The target is phosphoribosylformylglycinamidine synthase subunit PurS, from an unclassified member of Candidatus Margulisiibacteriota.

Target sequence: MIFHVKVYVSIKESVLDPQGKTVNEALHHLGYPTVSKTRIGKYITFDIDSNSQLAAEAQIKEVCEKVLTNPIIETFTYDLSADA

Starting binder, a nanobody numbered sequentially along the chain shown: QVKLQESGGGLVQPGGSLRLSCASSVPISSLKDMGWYRQAPGKQRELVAGIAKDGTTLYADSVKGRFTISRDDAKNTVFLQMNSLTTEDTAVYYCNAALAEGGRTQDYWGQGTQVTVSS

In silico complex, binder last:
């Protein structure tokens, strides 16, 4: 059974986001001074072949923790759907 | 926020049994799924058992037939019955819960309970 996965990765709220800060400063220089707290994350999609949604989710958590994120500074959420 | 509290860990001899409990600060009927993971020294955290809202279960091959996951919605608690324990089951056991909101799933973890299997 194929599951379509969307993973949303962000820098933890307590951690400085240098890319977000740089983009926010650029927005201020470009005439958008009311924009603040810009944060940049990753949007990762993939398919996973699994016997059940429960098994797919266990595997998603594993790959997110071990490969797709740095769990010291990042957090993730995900969404999945099965093929019709 | 979902807060999870594990209990029931301890020292047990090989062949013995333990029952772990995981209490949730929210009704477990509102959660997508729950489960147990474990991490032995020098190893990566691994799935032990999972249980979905509808009662469907999943077990790691290494624990099939020895461990049983169950849920009690009235007590907001998920249990792991561990039988026929071996020294290879020694690890910190973590409770996990998944909450789905707005098309996104967020995981929550307990702080872990130590299980030590030794003679």
């Amino acid at each position: 059974m194929i599951f379509h996965v969307k993973v949303y990765v962000s820098i933890k709220e307590s951690v400085l986001d240098p890319q977000g800060k740089t983009v926010n400063e650029a927005l201020h220089h470009l005439g958008y001074p009311t924009v603040s707290k810009t944060r940049i994350g990753k949007y990762i999609t993939f398919d996973i072949d699994s016997n059940s949604q429960l098994a797919a989710e266990a595997q998603i958590k594993e790959v997110c923790e071990k490969v797709l994120t740095n769990p010291i500074i990042e957090t993730f959420t995900y969404d999945l759907s099965a093929d019709a | 926020q979902v807060k999870l509290q594990e209990s029931g860990g301890g020292l047990v001899q090989p062949g013995g049994s333990l029952r772990l409990s995981c209490a949730s600060s929210v009704p477990i009927s509102s959660l997508k799924d729950m489960g147990w993971y474990r991490q032995a020294p020098g190893k990566q955290r691994e799935l032990v058992a999972g249980i979905a809202k509808d009662g469907t279960t999943l077990y790691a091959d290494s624990v099939k037939g020895r461990f049983t996951i169950s849920r009690d919605d009235a007590k907001n608690t998920v249990f792991l019955q561990m039988n026929s324990l071996t020294t290879e089951d020694t690890a910190v056991y973590y409770c996990n819960a998944a909450l789905a909101e707005g098309g996104r799933t967020q995981d929550y973890w307990g702080q872990g309970t130590q299980v030590t299997v030794s003679s």

Everything said here about structure and binding comes from computational prediction, not from laboratory measurement.

## Round 1: Lys32Met/Thr56Asn/Asp107Asn

The first round changed three binder residues in the starting design. Lys32, in CDR1, lay against the target's Glu57 and formed a salt bridge with it. Thr56, in CDR2, made only slight contact with the target's Leu54. Asp107, in CDR3, packed against the target's Lys61 and paired with its charge. The triple variant was predicted to impair binding severely, so the starting design remained the running best. The model gave no reliable placement for the new side chains. Met32 carries no charge to pair with Glu57, which may have contributed, but the three substitutions cannot be separated here.

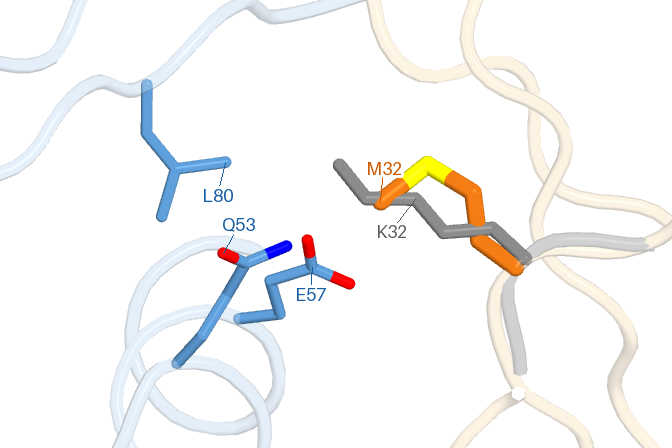
Close-up of Lys32Met (orange, with the old side chain in gray), the variant laid onto the earlier design's pose, with target residues Gln53, Glu57 and Leu80 in blue. Throughout, dashed lines are the polar contacts of just the one model drawn; the description keeps to bonds found in a majority of the models.

## Round 2: Asp33Asn

This round made a single substitution in CDR1 of the starting design. The binder's Asp33 packed against the target's Leu54, but its negative charge sat close to another, that of the target's Glu57. Asp33Asn was predicted to improve binding, and it was carried forward into the new running best. Asn33 kept the packing on Leu54 and gained a hydrogen bond to Glu57. The likely reason is charge: asparagine is close to aspartate in size but neutral, so a repulsion was replaced by a polar contact.

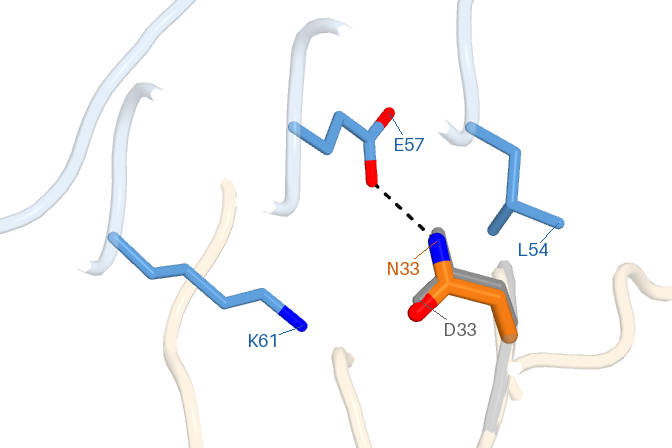
Close-up of Asp33Asn, with target residues Leu54, Glu57 and Lys61.

## Round 3: Leu99Tyr/Asp107Leu

Two CDR3 residues were changed together. The binder's Leu99 had no steady contact with the target, whereas Asp107 packed on the target's Lys61 and held a salt bridge with it. The pair ranked far lower than the running best, which stayed as it was. Neither Tyr99 nor Leu107 could be placed with confidence, so the contacts do not explain the result. Leucine at 107 gives up the charge pair with Lys61, and tyrosine at 99 brings in a larger, aromatic side chain; this round alone cannot say which mattered.

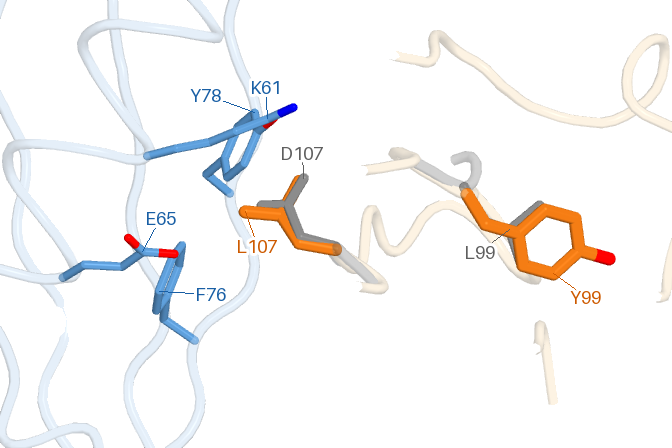
Close-up of Leu99Tyr/Asp107Leu, the variant laid onto the earlier design's pose, with target residues Lys61, Glu65, Phe76 and Tyr78.

## Round 4: Gln106Tyr/Asp107Leu

Asp107Leu was tried again, this time beside a different partner. The binder's Gln106 packed on the target's Thr77, next to Asp107 with its salt bridge to Lys61. Predicted affinity was higher for this pair, and both substitutions were carried forward. Tyr106 still packed on Thr77, while Leu107 now touched Lys61, Phe76 and Tyr78 of the target. Asn33 of the binder also gained a hydrogen bond to Lys61. The wider nonpolar contact of Leu107 may have outweighed the lost salt bridge, though the share owed to Tyr106 is unknown. Set against the previous round, the result shows that Leu107 can be accommodated when its surroundings allow.

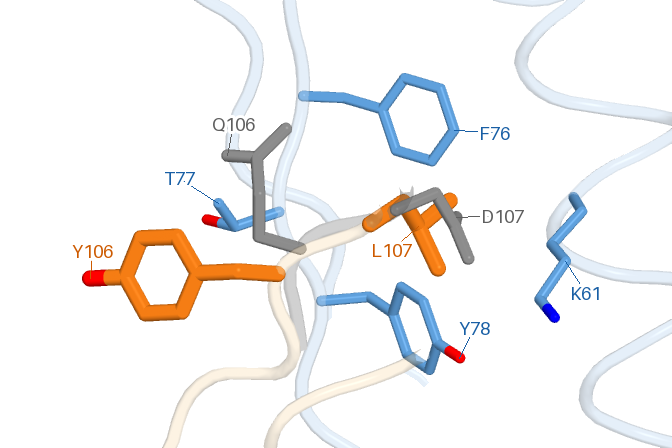
Close-up of Gln106Tyr/Asp107Leu, with target residues Lys61, Phe76, Thr77 and Tyr78.

## Round 5: Gly103Ser

Here one CDR3 residue was replaced. The binder's Gly103 made only marginal contact with Tyr78 and Asp79 of the target. Gly103Ser was predicted to diminish binding, and it was dropped. Ser103 did form a hydrogen bond to Asp79, so the contacts alone would have suggested a gain. One possible explanation is that glycine gives the loop a flexibility that serine reduces, but nothing in the contacts confirms it.

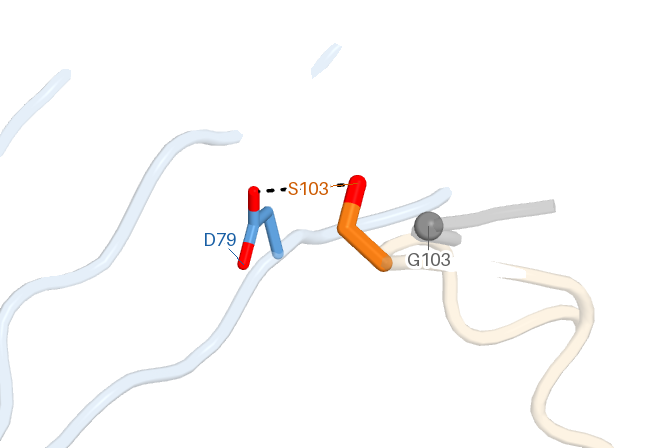
Close-up of Gly103Ser, with target residue Asp79.

## Round 6: Gly50Lys/Leu58Ile/Thr105Ser

Three positions changed at once, two in CDR2 and one in CDR3. The binder's Gly50 lightly touched the target's Leu54, and Leu58 packed on Leu54 and Ala55. Thr105 packed on the target's Tyr78 and was joined to it by a hydrogen bond between the two backbones. The combination was predicted to diminish binding greatly, leaving the running best unchanged. No dependable pose emerged for any of the three new residues. Lys50 places a long, charged side chain where glycine had none, near a nonpolar leucine, which is a plausible source of trouble. The milder changes at 58 and 105 cannot be judged from this result.

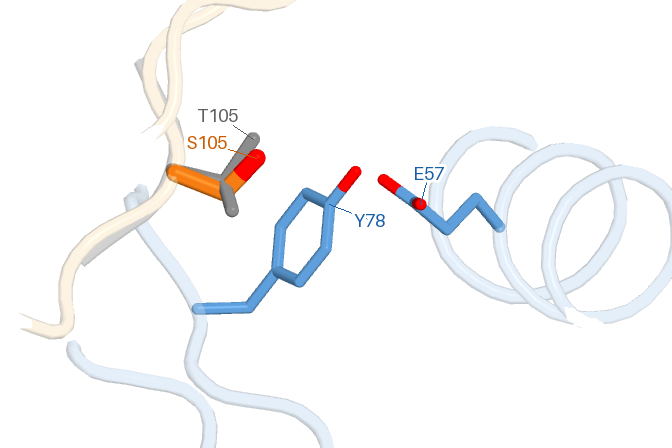
Close-up of Thr105Ser, the variant laid onto the earlier design's pose, with target residues Glu57 and Tyr78.

## Round 7: Lys32Tyr/Asn33Asp/Gly103Thr

This trio altered both neighboring CDR1 positions and returned to 103. The binder's Lys32 held its salt bridge with the target's Glu57, Asn33 packed on Leu54 and hydrogen-bonded to Glu57 and Lys61, and Gly103 sat at the edge of Tyr78 and Asp79. The variant ranked far lower and was not kept. The binder was modelled in a different pose: Tyr32 had no steady partner, Asp33 packed on the target's Ser52 and Gln53 with a hydrogen bond to the backbone of Gln53, and Thr103 made slight contact with Ile2 and Asp83. Losing the positive charge at 32 while restoring the negative one at 33 probably made the original placement beside Glu57 less favorable.

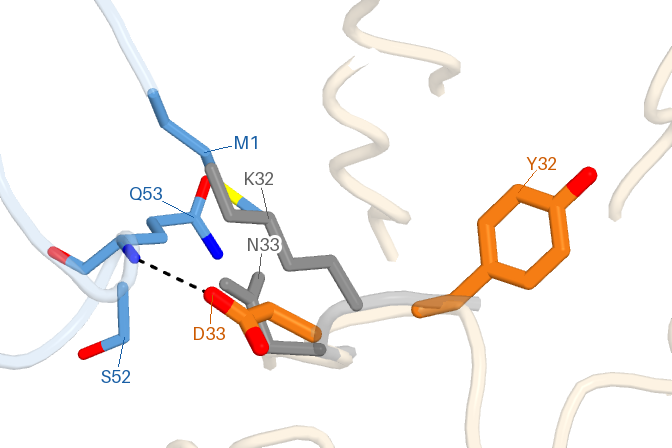
Close-up of Lys32Tyr/Asn33Asp, the old binder laid onto the new pose, with target residues Met1, Ser52 and Gln53.

## Round 8: Thr57Val/Gly103Phe/Leu107Phe

One CDR2 and two CDR3 residues were replaced. The binder's Thr57 grazed the target's Leu54, Gly103 made marginal contact with Tyr78 and Asp79, and Leu107 packed across Lys61, Phe76 and Tyr78. Together these substitutions were predicted to impair binding by a wide margin, so the running best stood. The new side chains had no trustworthy position in the model. Phenylalanine is much larger than glycine and bulkier than leucine, so crowding in CDR3 is a reasonable suspicion, although no single substitution can be blamed.

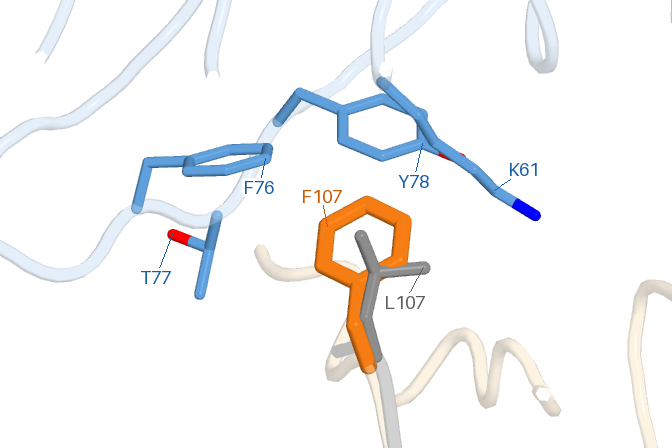
Close-up of Leu107Phe, the variant laid onto the earlier design's pose, with target residues Lys61, Phe76, Thr77 and Tyr78.

## Round 9: Lys32Arg/Thr56Ser/Glu101Arg

This round combined substitutions in all three CDRs. The binder's Lys32 paired with the target's Glu57, Thr56 barely reached Leu54, and Glu101 had no steady contact. The trio was predicted to boost binding, and all three substitutions joined the running best. Arg32 kept both the packing and the salt bridge with Glu57, Ser56 stayed at the margin of Leu54, and Arg101 still had no steady partner. The binder's Ala52 lost its packing on Leu54. The listed contacts therefore do not account for the gain, and its source among the three substitutions is unresolved.

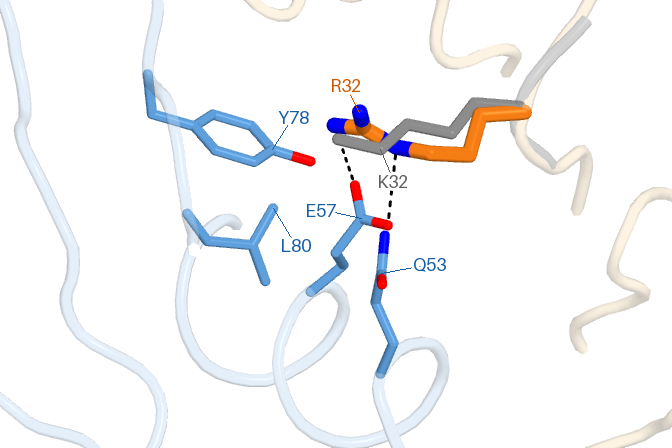
Close-up of Lys32Arg, with target residues Gln53, Glu57, Tyr78 and Leu80.

## Round 10: Arg32Ser/Leu58Ala

Two contact residues were cut back. The binder's Arg32 held the salt bridge with the target's Glu57, and Leu58 packed on Leu54 and Ala55. Predicted affinity was far lower, and neither substitution was retained. The model could not settle either new residue. Serine has no charge to offer Glu57, and alanine has less nonpolar surface than leucine, so both losses may have contributed.

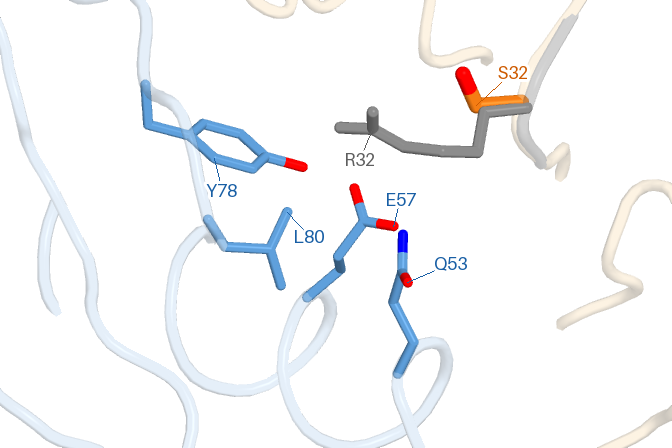
Close-up of Arg32Ser, the variant laid onto the earlier design's pose, with target residues Gln53, Glu57, Tyr78 and Leu80.

## Round 11: Asn33Met/Arg104Val

One residue in CDR1 and one in CDR3 were made nonpolar. The binder's Asn33 packed on the target's Leu54 and hydrogen-bonded to Glu57 and Lys61. Arg104 packed on Tyr8 and Thr77, with a hydrogen bond to Thr77. This pair was predicted to diminish binding drastically, and the running best was left as it was. Neither replacement had a confident placement. Methionine and valine side chains cannot make the hydrogen bonds of the residues they replaced, a likely part of the cost.

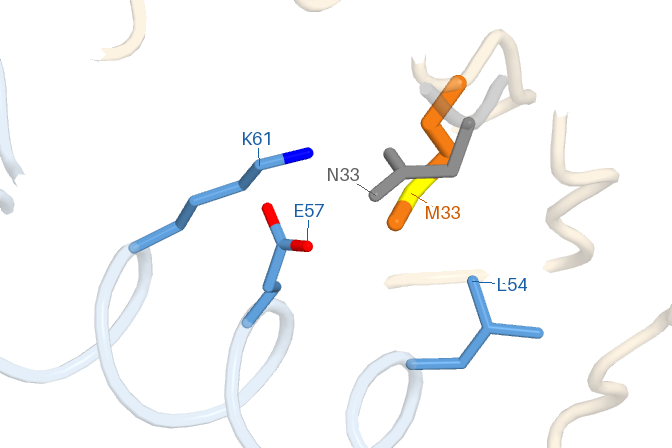
Close-up of Asn33Met, with target residues Leu54, Glu57 and Lys61.

## Round 12: Arg32Thr

A lone substitution tested position 32. The binder's Arg32 packed on the target's Glu57 and formed a salt bridge with it. Arg32Thr ranked far lower, and arginine stayed in the running best. No reliable pose was found for Thr32. Because nothing else was changed, the predicted loss belongs to this position, and the missing positive charge opposite Glu57 is the simplest explanation.

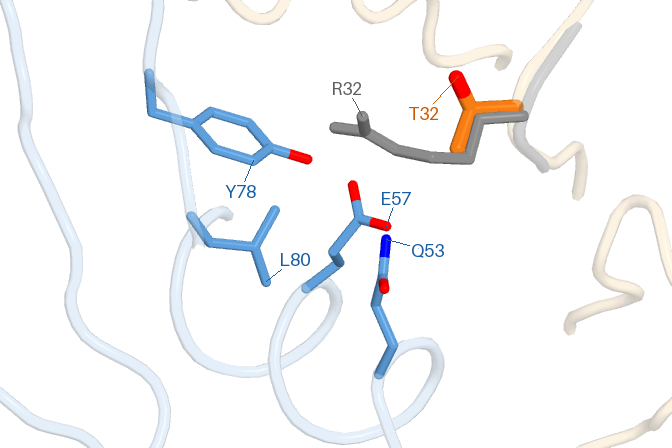
Close-up of Arg32Thr, the variant laid onto the earlier design's pose, with target residues Gln53, Glu57, Tyr78 and Leu80.

## Round 13: Arg32Lys/Asn33Asp/Leu107Asp

All three positions went back to their starting residues, now within the improved background. The binder's Arg32 paired with the target's Glu57, Asn33 touched Leu54, Glu57 and Lys61, and Leu107 packed on Lys61, Phe76 and Tyr78. The variant was predicted to impair binding strongly and was set aside. Lys32 kept its salt bridge, but Asp33 again put a negative charge near Glu57. Asp107 regained a salt bridge with Lys61 and a hydrogen bond to Tyr78, yet lost Phe76. Elsewhere on the binder, Tyr37 gained a hydrogen bond to Lys61, while Thr105 lost its side-chain hydrogen bond to the backbone of Tyr78. The renewed repulsion at 33 probably contributed, with the other shares unknown.

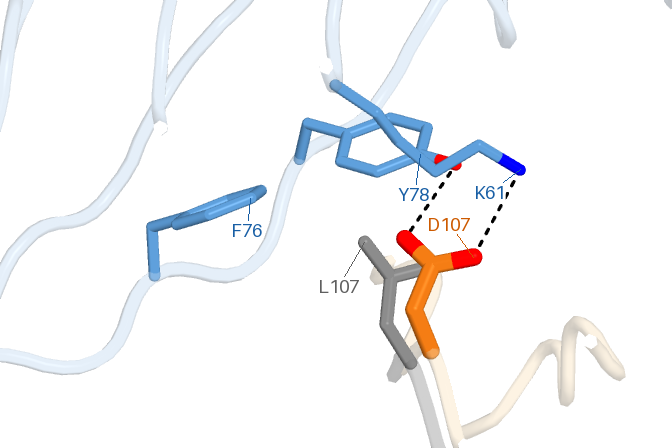
Close-up of Leu107Asp, with target residues Lys61, Phe76 and Tyr78.

## Round 14: Leu107Asn

Position 107 was then changed by itself. The binder's Leu107 packed on Lys61, Phe76 and Tyr78 of the target. With Leu107Asn, predicted affinity was lower, and leucine was kept. Asn107 touched only Lys61. A polar side chain is poorly suited to covering the aromatic rings of Phe76 and Tyr78, which fits the predicted loss.

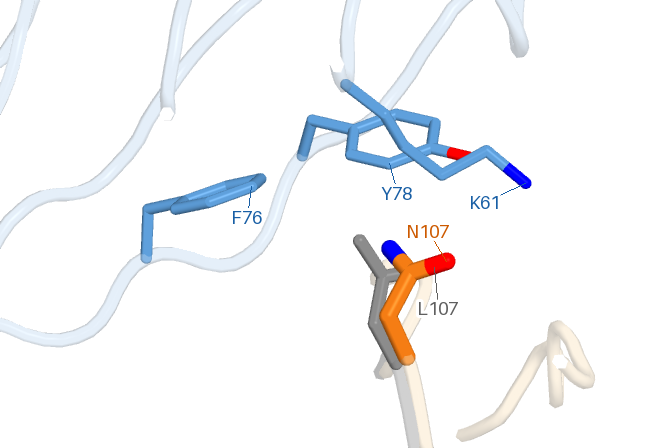
Close-up of Leu107Asn, with target residues Lys61, Phe76 and Tyr78.

## Round 15: Thr105Leu/Tyr106Gly

Two adjacent CDR3 residues were replaced. The binder's Thr105 packed on the target's Tyr78, shared a backbone-to-backbone hydrogen bond with it, and made another from its side chain to the Tyr78 backbone. Tyr106 packed on Thr77. The double variant was predicted to diminish binding severely, and it was not adopted. Neither residue could be placed confidently. Leu105 cannot supply the side-chain hydrogen bond, and Gly106 has no side chain to pack on Thr77; either loss could have mattered.

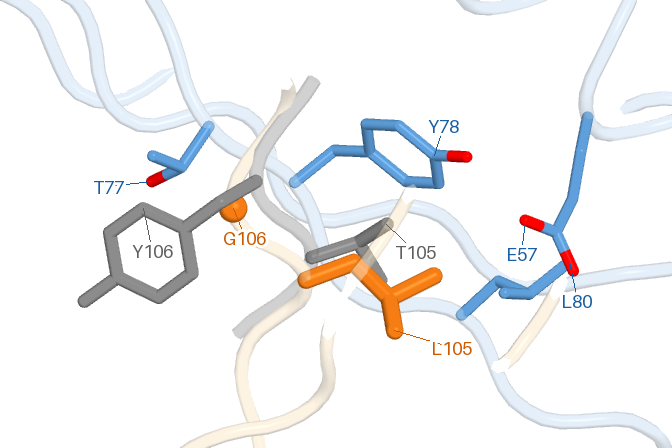
Close-up of Thr105Leu/Tyr106Gly, with target residues Glu57, Thr77, Tyr78 and Leu80.

## Round 16: Arg32Asp/Asn33Leu

The neighboring CDR1 contacts were changed together. The binder's Arg32 formed the salt bridge with the target's Glu57, and Asn33 packed on Leu54 while hydrogen-bonding to Glu57 and Lys61. The pair ranked far below the running best, which was unchanged. Modelling offered no confident position for either residue. Asp32 would set a negative charge against Glu57 in place of a positive one, a probable cause, although Leu33 also gave up polar contacts.

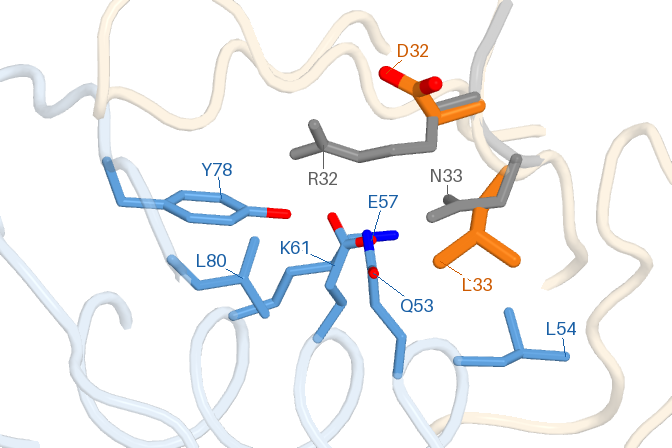
Close-up of Arg32Asp/Asn33Leu, the variant laid onto the earlier design's pose, with target residues Gln53, Leu54, Glu57, Lys61, Tyr78 and Leu80.

## Round 17: Arg32Ile/Ser56Thr/Leu58Glu

Three substitutions spanned CDR1 and CDR2. The binder's Arg32 paired with the target's Glu57, Ser56 made faint contact with Leu54, and Leu58 packed on Leu54 and Ala55. The combination was predicted to impair binding greatly, and none of it was carried forward. The new side chains lacked a dependable pose. Ile32 has no charge for Glu57, and Glu58 brings a charge to a nonpolar patch; both are plausible faults, but they were not tested separately.

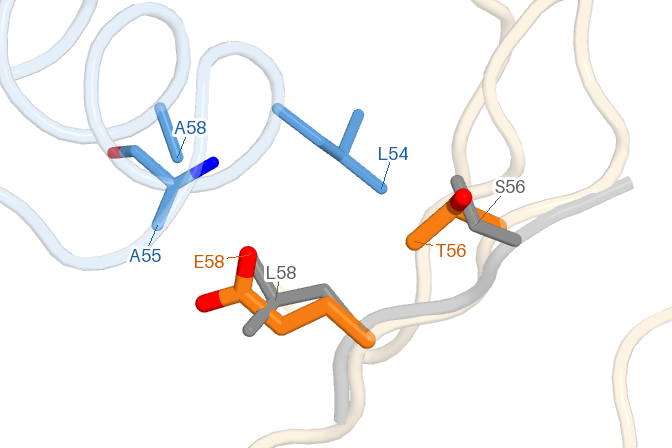
Close-up of Ser56Thr/Leu58Glu, the variant laid onto the earlier design's pose, with target residues Leu54, Ala55 and Ala58.

## Round 18: Leu107Met

Another single substitution exchanged one nonpolar residue for another. The binder's Leu107 packed on the target's Lys61, Phe76 and Tyr78. Leu107Met was predicted to diminish binding, so leucine remained. Met107 still met Lys61 and Tyr78 but no longer Phe76, and the binder's Arg104 lost its hydrogen bond to Thr77. These lost contacts are consistent with the lower rank, and they suggest that side-chain shape matters here as well as polarity.

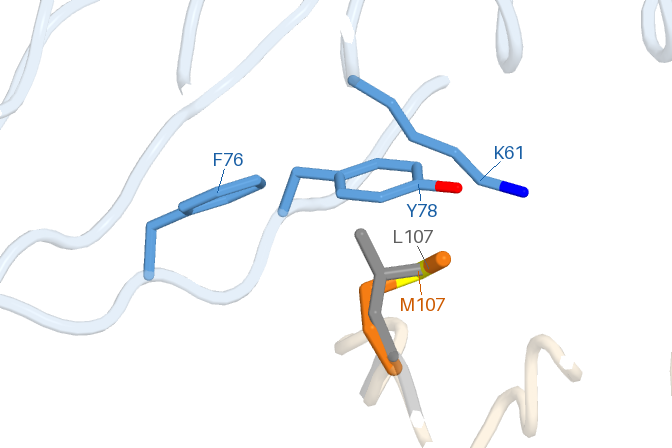
Close-up of Leu107Met, with target residues Lys61, Phe76 and Tyr78.

## Round 19: Thr105Ile/Tyr106Gln

Positions 105 and 106 were changed together once more, with 106 returning to its starting residue. The binder's Thr105 packed on the target's Tyr78 and bonded to its backbone through both backbone and side chain, while Tyr106 packed on Thr77. Predicted affinity was far lower, and the running best was retained. No confident pose was available for Ile105 or Gln106. Isoleucine cannot replace threonine's side-chain hydrogen bond, which may explain part of the loss, but the contribution of Gln106 was not isolated.

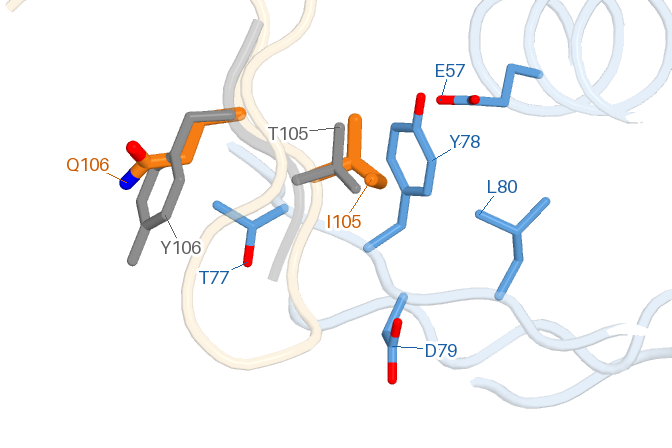
Close-up of Thr105Ile/Tyr106Gln, the variant laid onto the earlier design's pose, with target residues Glu57, Thr77, Tyr78, Asp79 and Leu80.

## The overall best design

The best design was the one reached in round 9. It combines Lys32Arg, Asp33Asn, Thr56Ser, Glu101Arg, Gln106Tyr and Asp107Leu, and it ranks far higher than the starting design by prediction. Its modelled interface carries moderate confidence.

Final sequence: QVKLQESGGGLVQPGGSLRLSCASSVPISSLRNMGWYRQAPGKQRELVAGIAKDGSTLYADSVKGRFTISRDDAKNTVFLQMNSLTTEDTAVYYCNAALARGGRTYLYWGQGTQVTVSS

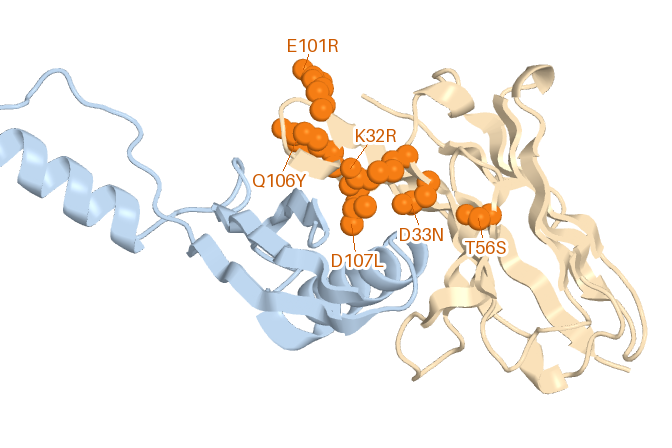
The whole final complex, with the target in pale blue, the binder in pale orange, and the side chains that differ from the start shown as orange spheres.

## What this target wants from a binder

The predictions favor a positive side chain at binder position 32, facing the target's Glu57. Arginine and lysine both kept the salt bridge, threonine alone was very costly, and every other uncharged or negative replacement appeared in a variant that fared badly. At 33 they favor asparagine, which is neutral, polar and able to pack on Leu54. Aspartate lies too near Glu57's charge, and the nonpolar replacements failed only in combinations.

At 107 the predictions favor leucine against Lys61, Phe76 and Tyr78. Asparagine and methionine were each worse alone; aspartate and phenylalanine were tested in this background only alongside other changes. Leucine's own success came together with Tyr106, and it failed beside Tyr99, so its context matters.

Other positions call for more caution. Leu58 supplies nonpolar contact with Leu54 and Ala55, Thr105 bonds to the backbone of Tyr78, and Arg104 reaches Tyr8 and Thr77. Variants changing them did poorly, but always with other substitutions present. Glycine is favored at 103, where serine alone was worse despite an added hydrogen bond. The binder's Gln44, Arg45 and Asn96 contact Lys66, Glu65 and Lys61 respectively; they were never varied, so keeping them is prudent rather than proven.

In short, the predictions favor positive charge opposite Glu57, a neutral polar neighbor beside it, and a well-fitted nonpolar side chain over Phe76 and Tyr78. They disfavor negative charge near Glu57 and give reason to be wary of added bulk in CDR3.